Designing an antibody Fv against a Denitromonas halophila phosphohydrolase

A histidine sits in a short loop between two helices of the target, a metal-dependent phosphohydrolase from Denitromonas halophila. The starting antibody fragment meets the loop mainly with its light chain, and the helices mainly with its heavy chain.

Target: MIDAAIWFHDAIYNPTRRDNEARSADLATEYLSGIGWSDDACRRVASLIQMTAKHAAPPGDYDAALLMDLDLSILAAEPSAYDDYVDRIRREYAHVSDDVFGAGRQAFITHLLARTHIYATPALFEAWEGLARRNLERERRVLTGGGYA

Starting design: VH: QVQLVQSGAEVKKPGASVKVSCKASGYNFDDYFMSWVRQAPGQGIEWMGWIIPLIGKTNYAQKVQGRVTMTTDRSTSTAYMDLRSLRSDDTAVYYCARLVVPIDIDKNYPDGFDVWGQGTTVTVSS VL: DVVMTQSPLSLPVTLGQPASISCRSSQSLLNRFGYTFLNWFQQRPGQSPRRLIYKVSNRDSGVPDRFSGSGSGTDFTLKISRVEAEDVGFYYCMQSRYKRYTFGGGTKVEIK

Co-folded model of the target and the binder:
Amino acid sequence: MIDAAIWFHDAIYNPTRRDNEARSADLATEYLSGIGWSDDACRRVASLIQMTAKHAAPPGDYDAALLMDLDLSILAAEPSAYDDYVDRIRREYAHVSDDVFGAGRQAFITHLLARTHIYATPALFEAWEGLARRNLERERRVLTGGGYA
Amino acid sequence: QVQLVQSGAEVKKPGASVKVSCKASGYNFDDYFMSWVRQAPGQGIEWMGWIIPLIGKTNYAQKVQGRVTMTTDRSTSTAYMDLRSLRSDDTAVYYCARLVVPIDIDKNYPDGFDVWGQGTTVTVSS
Amino acid sequence: DVVMTQSPLSLPVTLGQPASISCRSSQSLLNRFGYTFLNWFQQRPGQSPRRLIYKVSNRDSGVPDRFSGSGSGTDFTLKISRVEAEDVGFYYCMQSRYKRYTFGGGTKVEIK
């Protein structure tokens, strides 16, 4: 999570950029396309970024929030892609027992759901907040109903 | 540097309760479970349970189920272990130790009890 | 709960000589992904326990290479290739495979 956000932060601060909203929309498109999102989904996000441009915040602050939100993009994926992500996470933590992994995952989900906003930028809040909360609540029900097998 | 500093020694009578504290520093308290173990004089180590500071969920050993309560104060990064209805065989050194919590894809923590408190001697005598 | 059995209970050793401690679990500590949840701890006199080895054979940071772990399934061994005076104390195996963690009874290593 942090490593990806740091890499994108460095890329955003290129001094040749002139249109912050278009640049942020392009960054989001490149990120999402690179992890396999459809052209239509990328266009929808890019349009929302341009339509909801931040007028009061400095460009660095907006782009930092955008990078943090993009790092959480998988939470808003289609249910099957979300479930594949959960399986990948379990395998990434194969060295952790089922009881500890399940408890830690439950803590992570509960912490995210306790926030008033998972996504900080207006564009990604509009696009993704509801989707992410539905996925997270579905996984939480699985965890409290029996955990991972 | 990561540290766990426990409260001082306690002397208690049978039937009383004891509450041991464990203050954590040098890491994000919410990223790890806190575990408690004890060691009676001249005996081996007995696991008592763990707590998840972020959500307050606990898991207790069978032997102390019903007599132990583990809590945390996240604002002070402090864990507590409260053992009730003390008996002479509860005389022991009590340790806190942190336990790895995997919370997302970007975190890769070592597992097991990597950092231990200095221990708190609890003596139960009539 | 999983019973962890250590042997020997007391291990007098000569400085510079090897030492070997056995640990057996009542159930396999292997998970479905191929990891084995067996840990070794050292407790020097008057000190808190210290993790030596996790996942059977991985030395913790700062643990000398004279310590090694091996084994699989239910049978595990901690070896000290050349015992030094600072190695005196108790050694415990512990399983973290299952919901309730359990320790072995301990092995006292002492210089004879």
């Amino acid at each position: 999570m942090i490593d990806a956000a740091i890499w994108f932060h460095d890329a955003i601060y290129n001094p040749t950029r002139r249109d912050n909203e278009a640049r942020s929309a392009d960054l989001a498109t490149e990120y999402l396309s690179g992890i396999g999102w459809s052209d239509d989904a990328c266009r929808r996000v890019a349009s929302l970024i341009q339509m909801t441009a931040k007028h009061a915040a400095p460009p660095g602050d907006y782009d930092a929030a955008l990078l943090m939100d993009l790092d959480l993009s998988i939470l808003a994926a289609e249910p099957s892609a979300y479930d594949d992500y959960v399986d990948r996470i379990r395998r990434e933590y194969a060295h952790v027992s089922d009881d500890v992994f399940g408890a830690g995952r439950q803590a992570f989900i509960t912490h995210l759901l306790a926030r008033t906003h998972i996504y900080a930028t207006p564009a990604l809040f509009e696009a993704w907040e509801g989707l992410a909360r539905r996925n997270l609540e579905r996984e939480r029900r699985v965890l409290t109903g029996g955990g991972y097998a | 540097q990561v540290q766990l500093v426990q409260s001082g020694a306690e002397v208690k009578k049978p039937g009383a309760s004891v509450k041991v504290s464990c203050k954590a520093s040098g890491y994000n308290f919410d990223d790890y479970f806190m575990s408690w173990v004890r060691q009676a004089p001249g005996q081996g180590i007995e696991w008592m349970g763990w707590i998840i500071p972020l959500i307050g969920k606990t898991n207790y050993a069978q032997k102390v189920q019903g007599r132990v309560t583990m809590t945390t104060d996240r604002s002070t990064s402090t864990a507590y272990m409260d053992l009730r209805s003390l008996r002479s065989d509860d005389t022991a050194v009590y340790y806190c130790a942190r336990l790895v919590v995997p919370i997302d894809i970007d975190k890769n923590y070592p597992d097991g009890f990597d950092v231990w408190g200095q221990g708190t001697t609890v003596t139960v005598s009539s | 709960d999983v019973v962890m059995t250590q042997s020997p209970l007391s291990l007098p050793v000569t400085l510079g000589q090897p030492a070997s401690i056995s640990c057996r679990s009542s159930q396999s500590l292997l998970n479905r992904f191929g990891y084995t949840f067996l840990n070794w701890f050292q407790q020097r006199p008057g000190q808190s326990p210290r993790r030596l080895i996790y996942k059977v054979s991985n030395r913790d940071s700062g643990v000398p290479d004279r310590f090694s772990g091996s084994g699989s399934g239910t049978d595990f061994t901690l070896k000290i290739s050349r015992v030094e005076a600072e190695d005196v104390g108790f050694y415990y195996c512990m399983q973290s495979r299952y919901k309730r963690y359990t320790f072995g009874g301990g092995t006292k290593v002492e210089i004879k």

Every structure here is predicted, and every effect is a computed judgment of the interface, with nothing measured. Numbering runs sequentially along each chain. Each candidate is made from the template, the best design so far, and compared with it.

Q: How does predicted affinity change with heavy-chain isoleucine 52 to aspartate and aspartate 104 to tyrosine, plus light-chain arginine 32 to glutamate and phenylalanine 37 to tyrosine? On the target, Ile52 touches Ala103, Asp104 makes a backbone hydrogen bond with Tyr93, Arg32 pairs with Asp98 near Arg90, and Phe37 covers His95, Val96 and Ser97.

A: Predicted affinity falls sharply. No reliable pose emerges. Placing a charge against the target's Ala103 may be costly, but any of the substitutions could contribute.

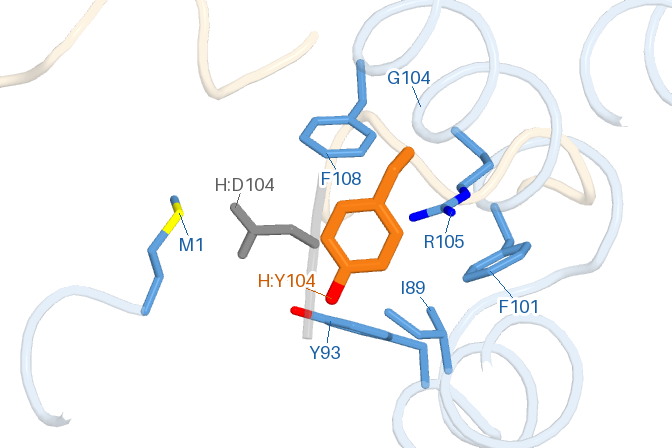
Heavy-chain aspartate 104 to tyrosine is overlaid on the template's pose near target Ile89, Tyr93 and Phe108, with the old side chain gray, the new orange and the target blue. These views use one predicted model apiece and draw its polar contacts as dashes; the description keeps to bonds found in a majority of the models.

Q: Do heavy-chain isoleucine 55 to tyrosine and light-chain tyrosine 35 to histidine compromise predicted recognition? Ile55 rests on target Ala107 and Thr110, and Tyr35 on Ala94 and His95.

A: Yes, predicted recognition is compromised, and the pose is uncertain. Tyrosine may crowd the helix, or histidine may cover the loop less well.

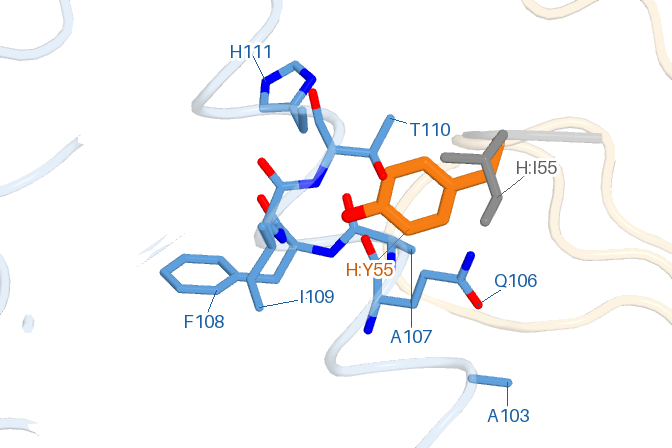
Heavy-chain isoleucine 55 to tyrosine is overlaid near target Gln106, Ala107 and Thr110.

Q: Is a candidate with light-chain tyrosine 35 to asparagine and phenylalanine 37 to glutamine predicted to be affinity-enhancing, affinity-reducing or neutral? Together these rings span the target loop from Ala94 to Ser97.

A: Affinity-reducing, by prediction, with no dependable pose. Small polar amides probably cannot replace the rings' broad packing surfaces.

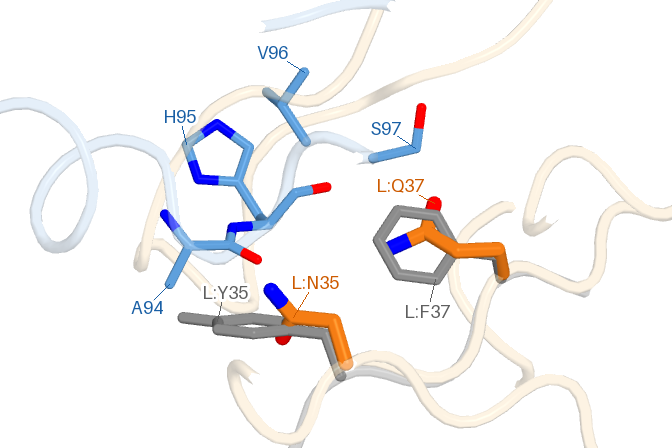
Light-chain tyrosine 35 to asparagine and phenylalanine 37 to glutamine are overlaid beside target Ala94 through Ser97.

Q: What happens to predicted affinity with light-chain phenylalanine 37 to tyrosine and serine 96 to leucine? Phe37 lies against the target loop, while Ser96 only grazes target Ser97.

A: Predicted affinity falls, and the pose is unresolved. Both substitutions add bulk, perhaps more than fits beside the loop.

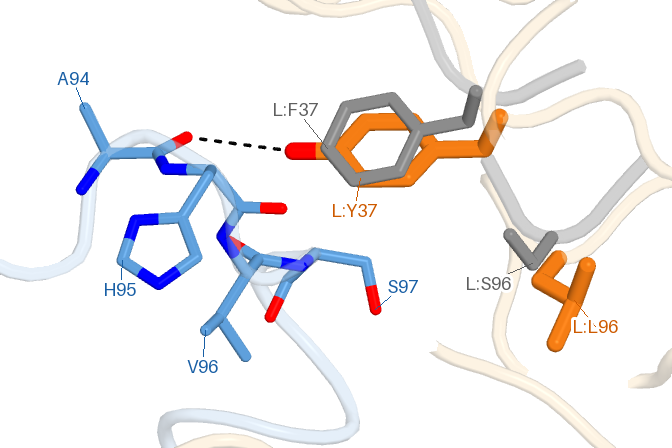
Light-chain phenylalanine 37 to tyrosine and serine 96 to leucine appear with target His95, Val96 and Ser97.

Q: Does predicted recognition suffer with heavy-chain isoleucine 52 to phenylalanine and light-chain phenylalanine 37 to threonine? The old residues contact target Ala103 and the His95 loop, respectively.

A: Yes, predicted recognition suffers, without a trustworthy pose. Every replacement of Phe37 so far accompanies a loss, suggesting a close fit there, though none is tested alone.

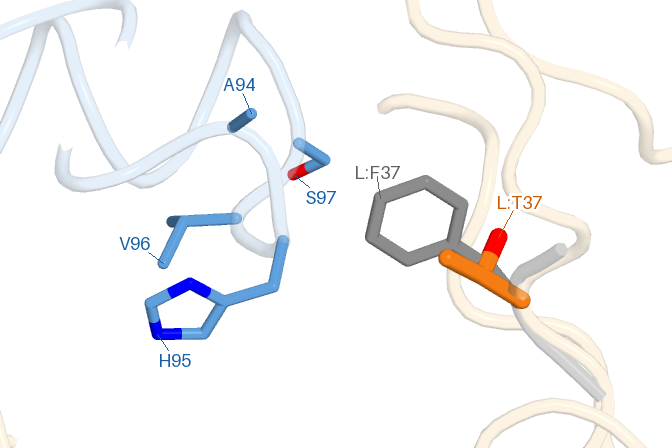
Light-chain phenylalanine 37 to threonine is overlaid near target His95, Val96 and Ser97.

Q: How would you classify, by predicted affinity, heavy-chain leucine 54 to tyrosine, proline 102 to histidine and aspartate 104 to glycine, with light-chain serine 96 to arginine? On the target, Leu54 touches Ala107 and His111; Pro102 touches Tyr93, Val96 and Phe101; Asp104 bonds with Tyr93; and Ser96 grazes Ser97.

A: Roughly neutral in the prediction, so the template stays. Tyr54 hydrogen-bonds to target His111, and Arg96 to the backbone of target His95. However, His102 and Gly104 make only glancing contacts, and light-chain Lys99 loses its backbone bond with target Asp99. Gains and losses plausibly cancel.

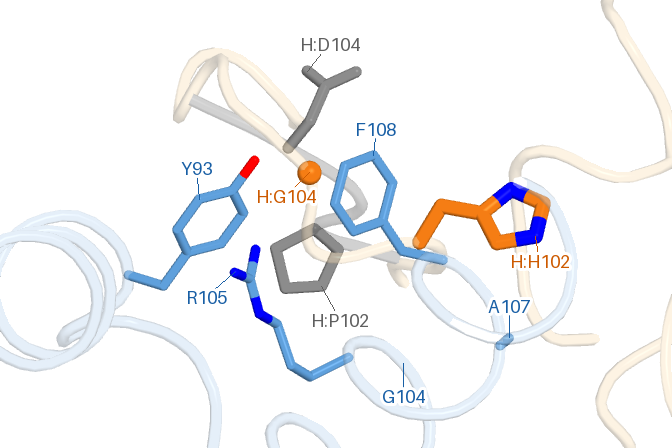
Heavy-chain proline 102 to histidine and aspartate 104 to glycine appear in the candidate's pose near target Tyr93 and Phe108.

Q: How does predicted affinity respond to heavy-chain phenylalanine 33 to leucine and tyrosine 109 to histidine? Phe33 covers target Val100, Ala103 and Gly104, while Tyr109 brushes His95.

A: Predicted affinity drops. With no reliable pose, contacts cannot show which substitution is responsible.

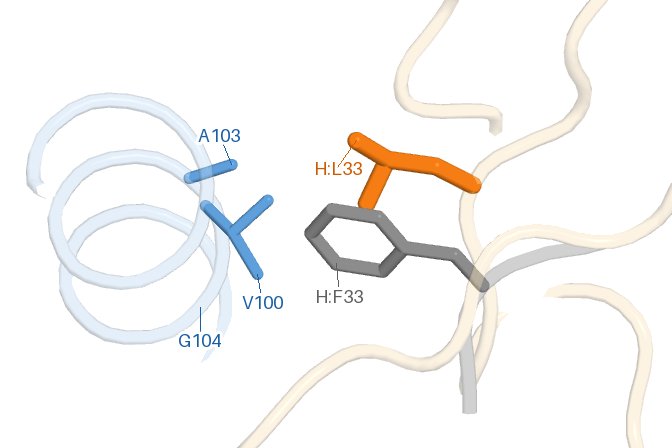
Heavy-chain phenylalanine 33 to leucine appears with target Val100, Ala103 and Gly104.

Q: Do heavy-chain isoleucine 52 to phenylalanine and leucine 54 to aspartate compromise predicted recognition? Ile52 meets target Ala103, and Leu54 meets Ala107 and His111.

A: No, predicted recognition improves greatly, and this becomes the template. Phe52 reaches both alanines, whose small side chains likely leave room for a ring, and Asp54 hydrogen-bonds to His111. Neither substitution earns sole credit. Phe52's earlier loss may reflect its pairing with light-chain Thr37.

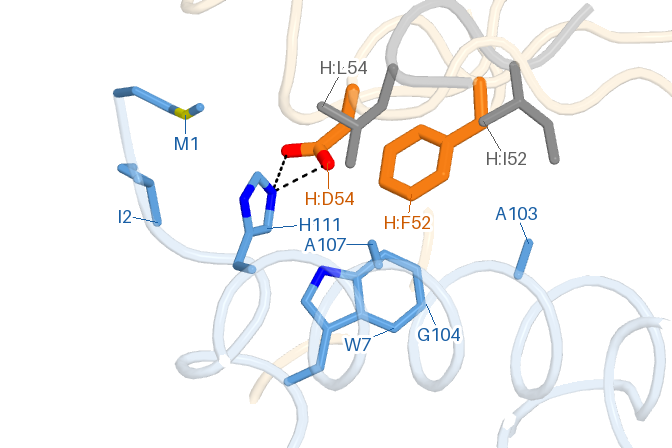
Heavy-chain isoleucine 52 to phenylalanine and leucine 54 to aspartate appear with target Ala103, Ala107 and His111.

Q: Is predicted affinity enhanced, reduced or unchanged by heavy-chain asparagine 28 to valine and aspartate 54 to asparagine, with light-chain arginine 32 to valine and arginine 97 to glycine? Asn28 has no lasting target contact, Asp54 bonds to His111, Arg32 pairs with Asp98, and Arg97 skims Ser97 and Asp98.

A: Predicted affinity is greatly reduced, and no firm pose emerges. Removing two positive charges near target Asp98 may hurt, as may neutralizing the partner of His111.

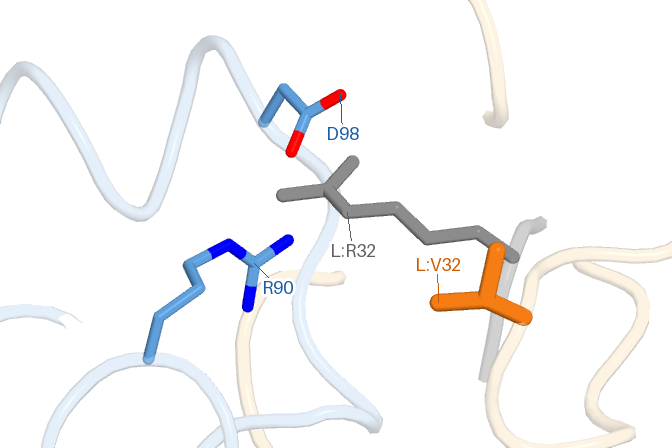
Light-chain arginine 32 to valine is overlaid near target Arg90 and Asp98.

Q: Which way does predicted affinity move with heavy-chain isoleucine 105 to proline and light-chain arginine 97 to lysine? In this template Ile105 makes no consistent target contact, and Arg97 skims Ser97 and Asp98.

A: Predicted affinity rises, and both substitutions carry forward. Pro105 settles against target Glu92, while Lys97 keeps the positive charge and just brushes Ser97. Proline may steady the heavy chain's third binding loop, although its effect is not isolated.

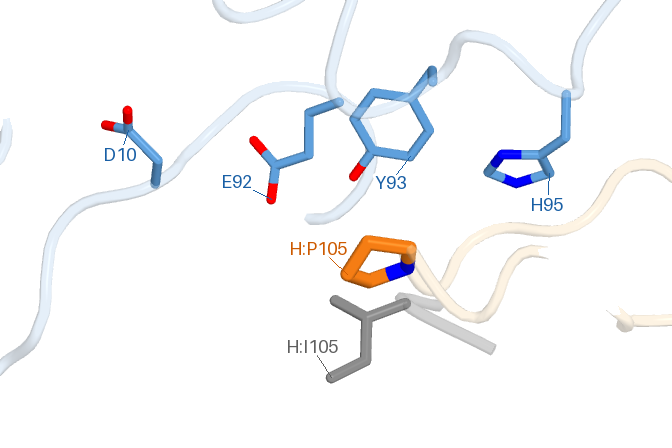
Heavy-chain isoleucine 105 to proline appears with target Glu92, Tyr93 and His95.

Q: Is predicted recognition compromised by heavy-chain phenylalanine 33 to leucine, leucine 99 to serine and isoleucine 103 to lysine, with light-chain arginine 32 to lysine? On the target, Phe33 covers Val100 and Ala103, Leu99 grazes Val100, Ile103 makes a backbone bond with Tyr93, and Arg32 pairs with Asp98 close to Arg90.

A: No, predicted recognition improves, giving a new template. Lys103 keeps the backbone bond, and heavy-chain Pro102 and Pro105 gain packing against Tyr93. Leu33 only brushes Val100, Ser99 has no lasting contact, and Lys32 gives up the salt bridge, grazing target Ala149. Better packing around Tyr93 and less repulsion from Arg90 may outweigh these losses. Leu33, earlier part of a losing pair, is tolerated in this setting.

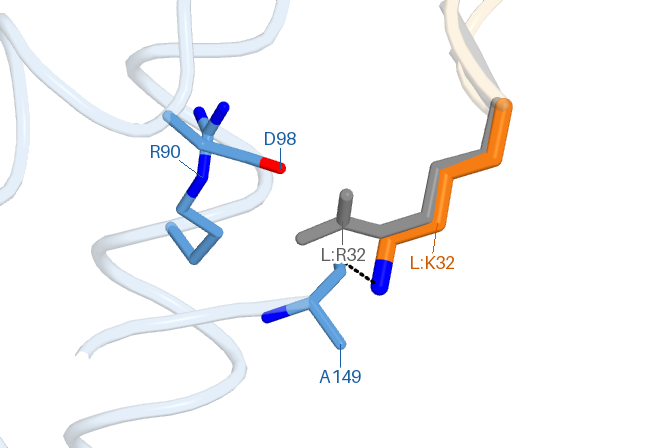
Light-chain arginine 32 to lysine appears with target Arg90, Asp98 and Ala149.

Q: Which class of predicted effect fits light-chain phenylalanine 33 to glutamate with tyrosine 35 to aspartate? Phe33 lies against target Arg90, Arg91 and Ala94, and Tyr35 against Ala94 and His95.

A: Strongly affinity-reducing, by prediction, with no credible pose. Acids might seem suited to the arginines, but this patch apparently favors aromatic packing over charge pairing.

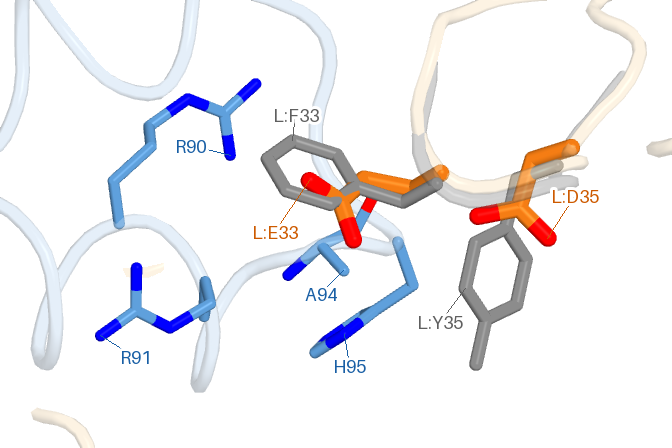
Light-chain phenylalanine 33 to glutamate and tyrosine 35 to aspartate are overlaid near target Arg90, Arg91, Ala94 and His95.

Q: What change in predicted affinity follows light-chain phenylalanine 33 to arginine and tyrosine 35 to phenylalanine? The old rings cover target Arg90, Arg91, Ala94 and His95.

A: Predicted affinity falls steeply. Arg33 forms a salt bridge with target Asp87, and Phe35 touches Arg90 and Ala94 but leaves His95. The new bridge seemingly cannot repay the lost packing.

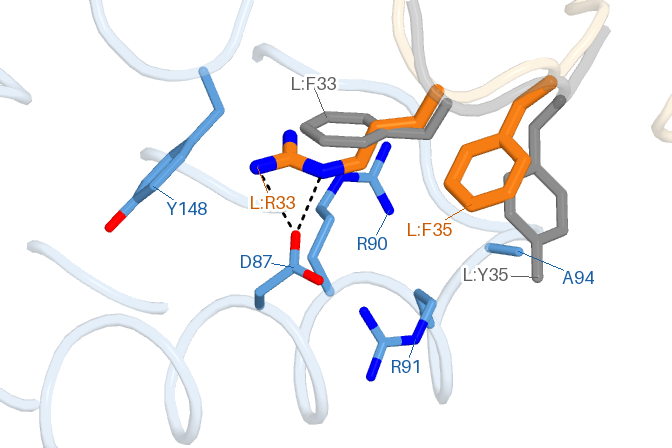
Light-chain phenylalanine 33 to arginine and tyrosine 35 to phenylalanine appear in the candidate's pose near target Asp87, Arg90 and Ala94.

Q: Do heavy-chain isoleucine 55 to valine and proline 105 to phenylalanine impair predicted recognition? Ile55 touches target Gln106, Ala107 and Thr110, and Pro105 touches Glu92 and Tyr93.

A: Yes, predicted recognition is impaired. Val55 no longer reaches Gln106. Phe105 contacts target Ile2, Ile89 and Tyr93 and makes a backbone bond with Tyr93, while heavy-chain Lys103 loses its own. The shorter valine or a rearranged loop could be responsible.

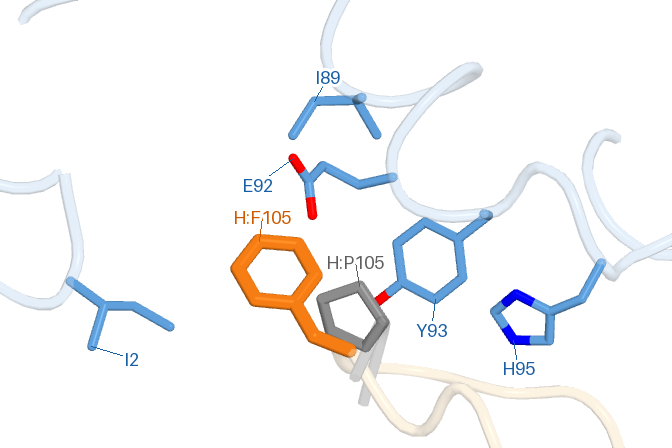
Heavy-chain proline 105 to phenylalanine appears with target Ile2, Ile89, Glu92 and Tyr93.

The best design is therefore the standing template, which has a confidently modelled interface and far better predicted binding than the start. It acquires heavy-chain Leu33, Phe52, Asp54, Ser99, Lys103 and Pro105, and light-chain Lys32 and Lys97.

Final design: VH: QVQLVQSGAEVKKPGASVKVSCKASGYNFDDYLMSWVRQAPGQGIEWMGWIFPDIGKTNYAQKVQGRVTMTTDRSTSTAYMDLRSLRSDDTAVYYCARSVVPKDPDKNYPDGFDVWGQGTTVTVSS VL: DVVMTQSPLSLPVTLGQPASISCRSSQSLLNKFGYTFLNWFQQRPGQSPRRLIYKVSNRDSGVPDRFSGSGSGTDFTLKISRVEAEDVGFYYCMQSKYKRYTFGGGTKVEIK

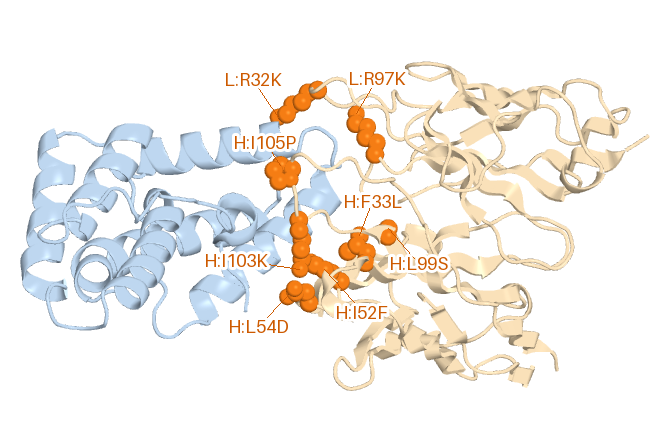
The final complex shows the target in pale blue, the binder in pale orange and the substituted side chains as orange spheres.

What does this target want? Along its helix from Ala103 to His111, the predictions favor a heavy-chain ring at 52 over the alanines, aspartate at 54 to hydrogen-bond with His111, isoleucine at 55, and Lys57 bonding to Gln106. Around target Tyr93, they favor heavy-chain prolines at 102 and 105, with a backbone bond from 103.

From target Arg90 through the His95 loop, they favor light-chain Phe33, Tyr35 and Phe37, supported by hydrogen bonds from Asn31 and Lys55 to the loop's backbone and by Lys99 against target Asp99. They disfavor replacing those three rings, whether with charged, small polar or even similar aromatic residues, although every such substitution comes with others.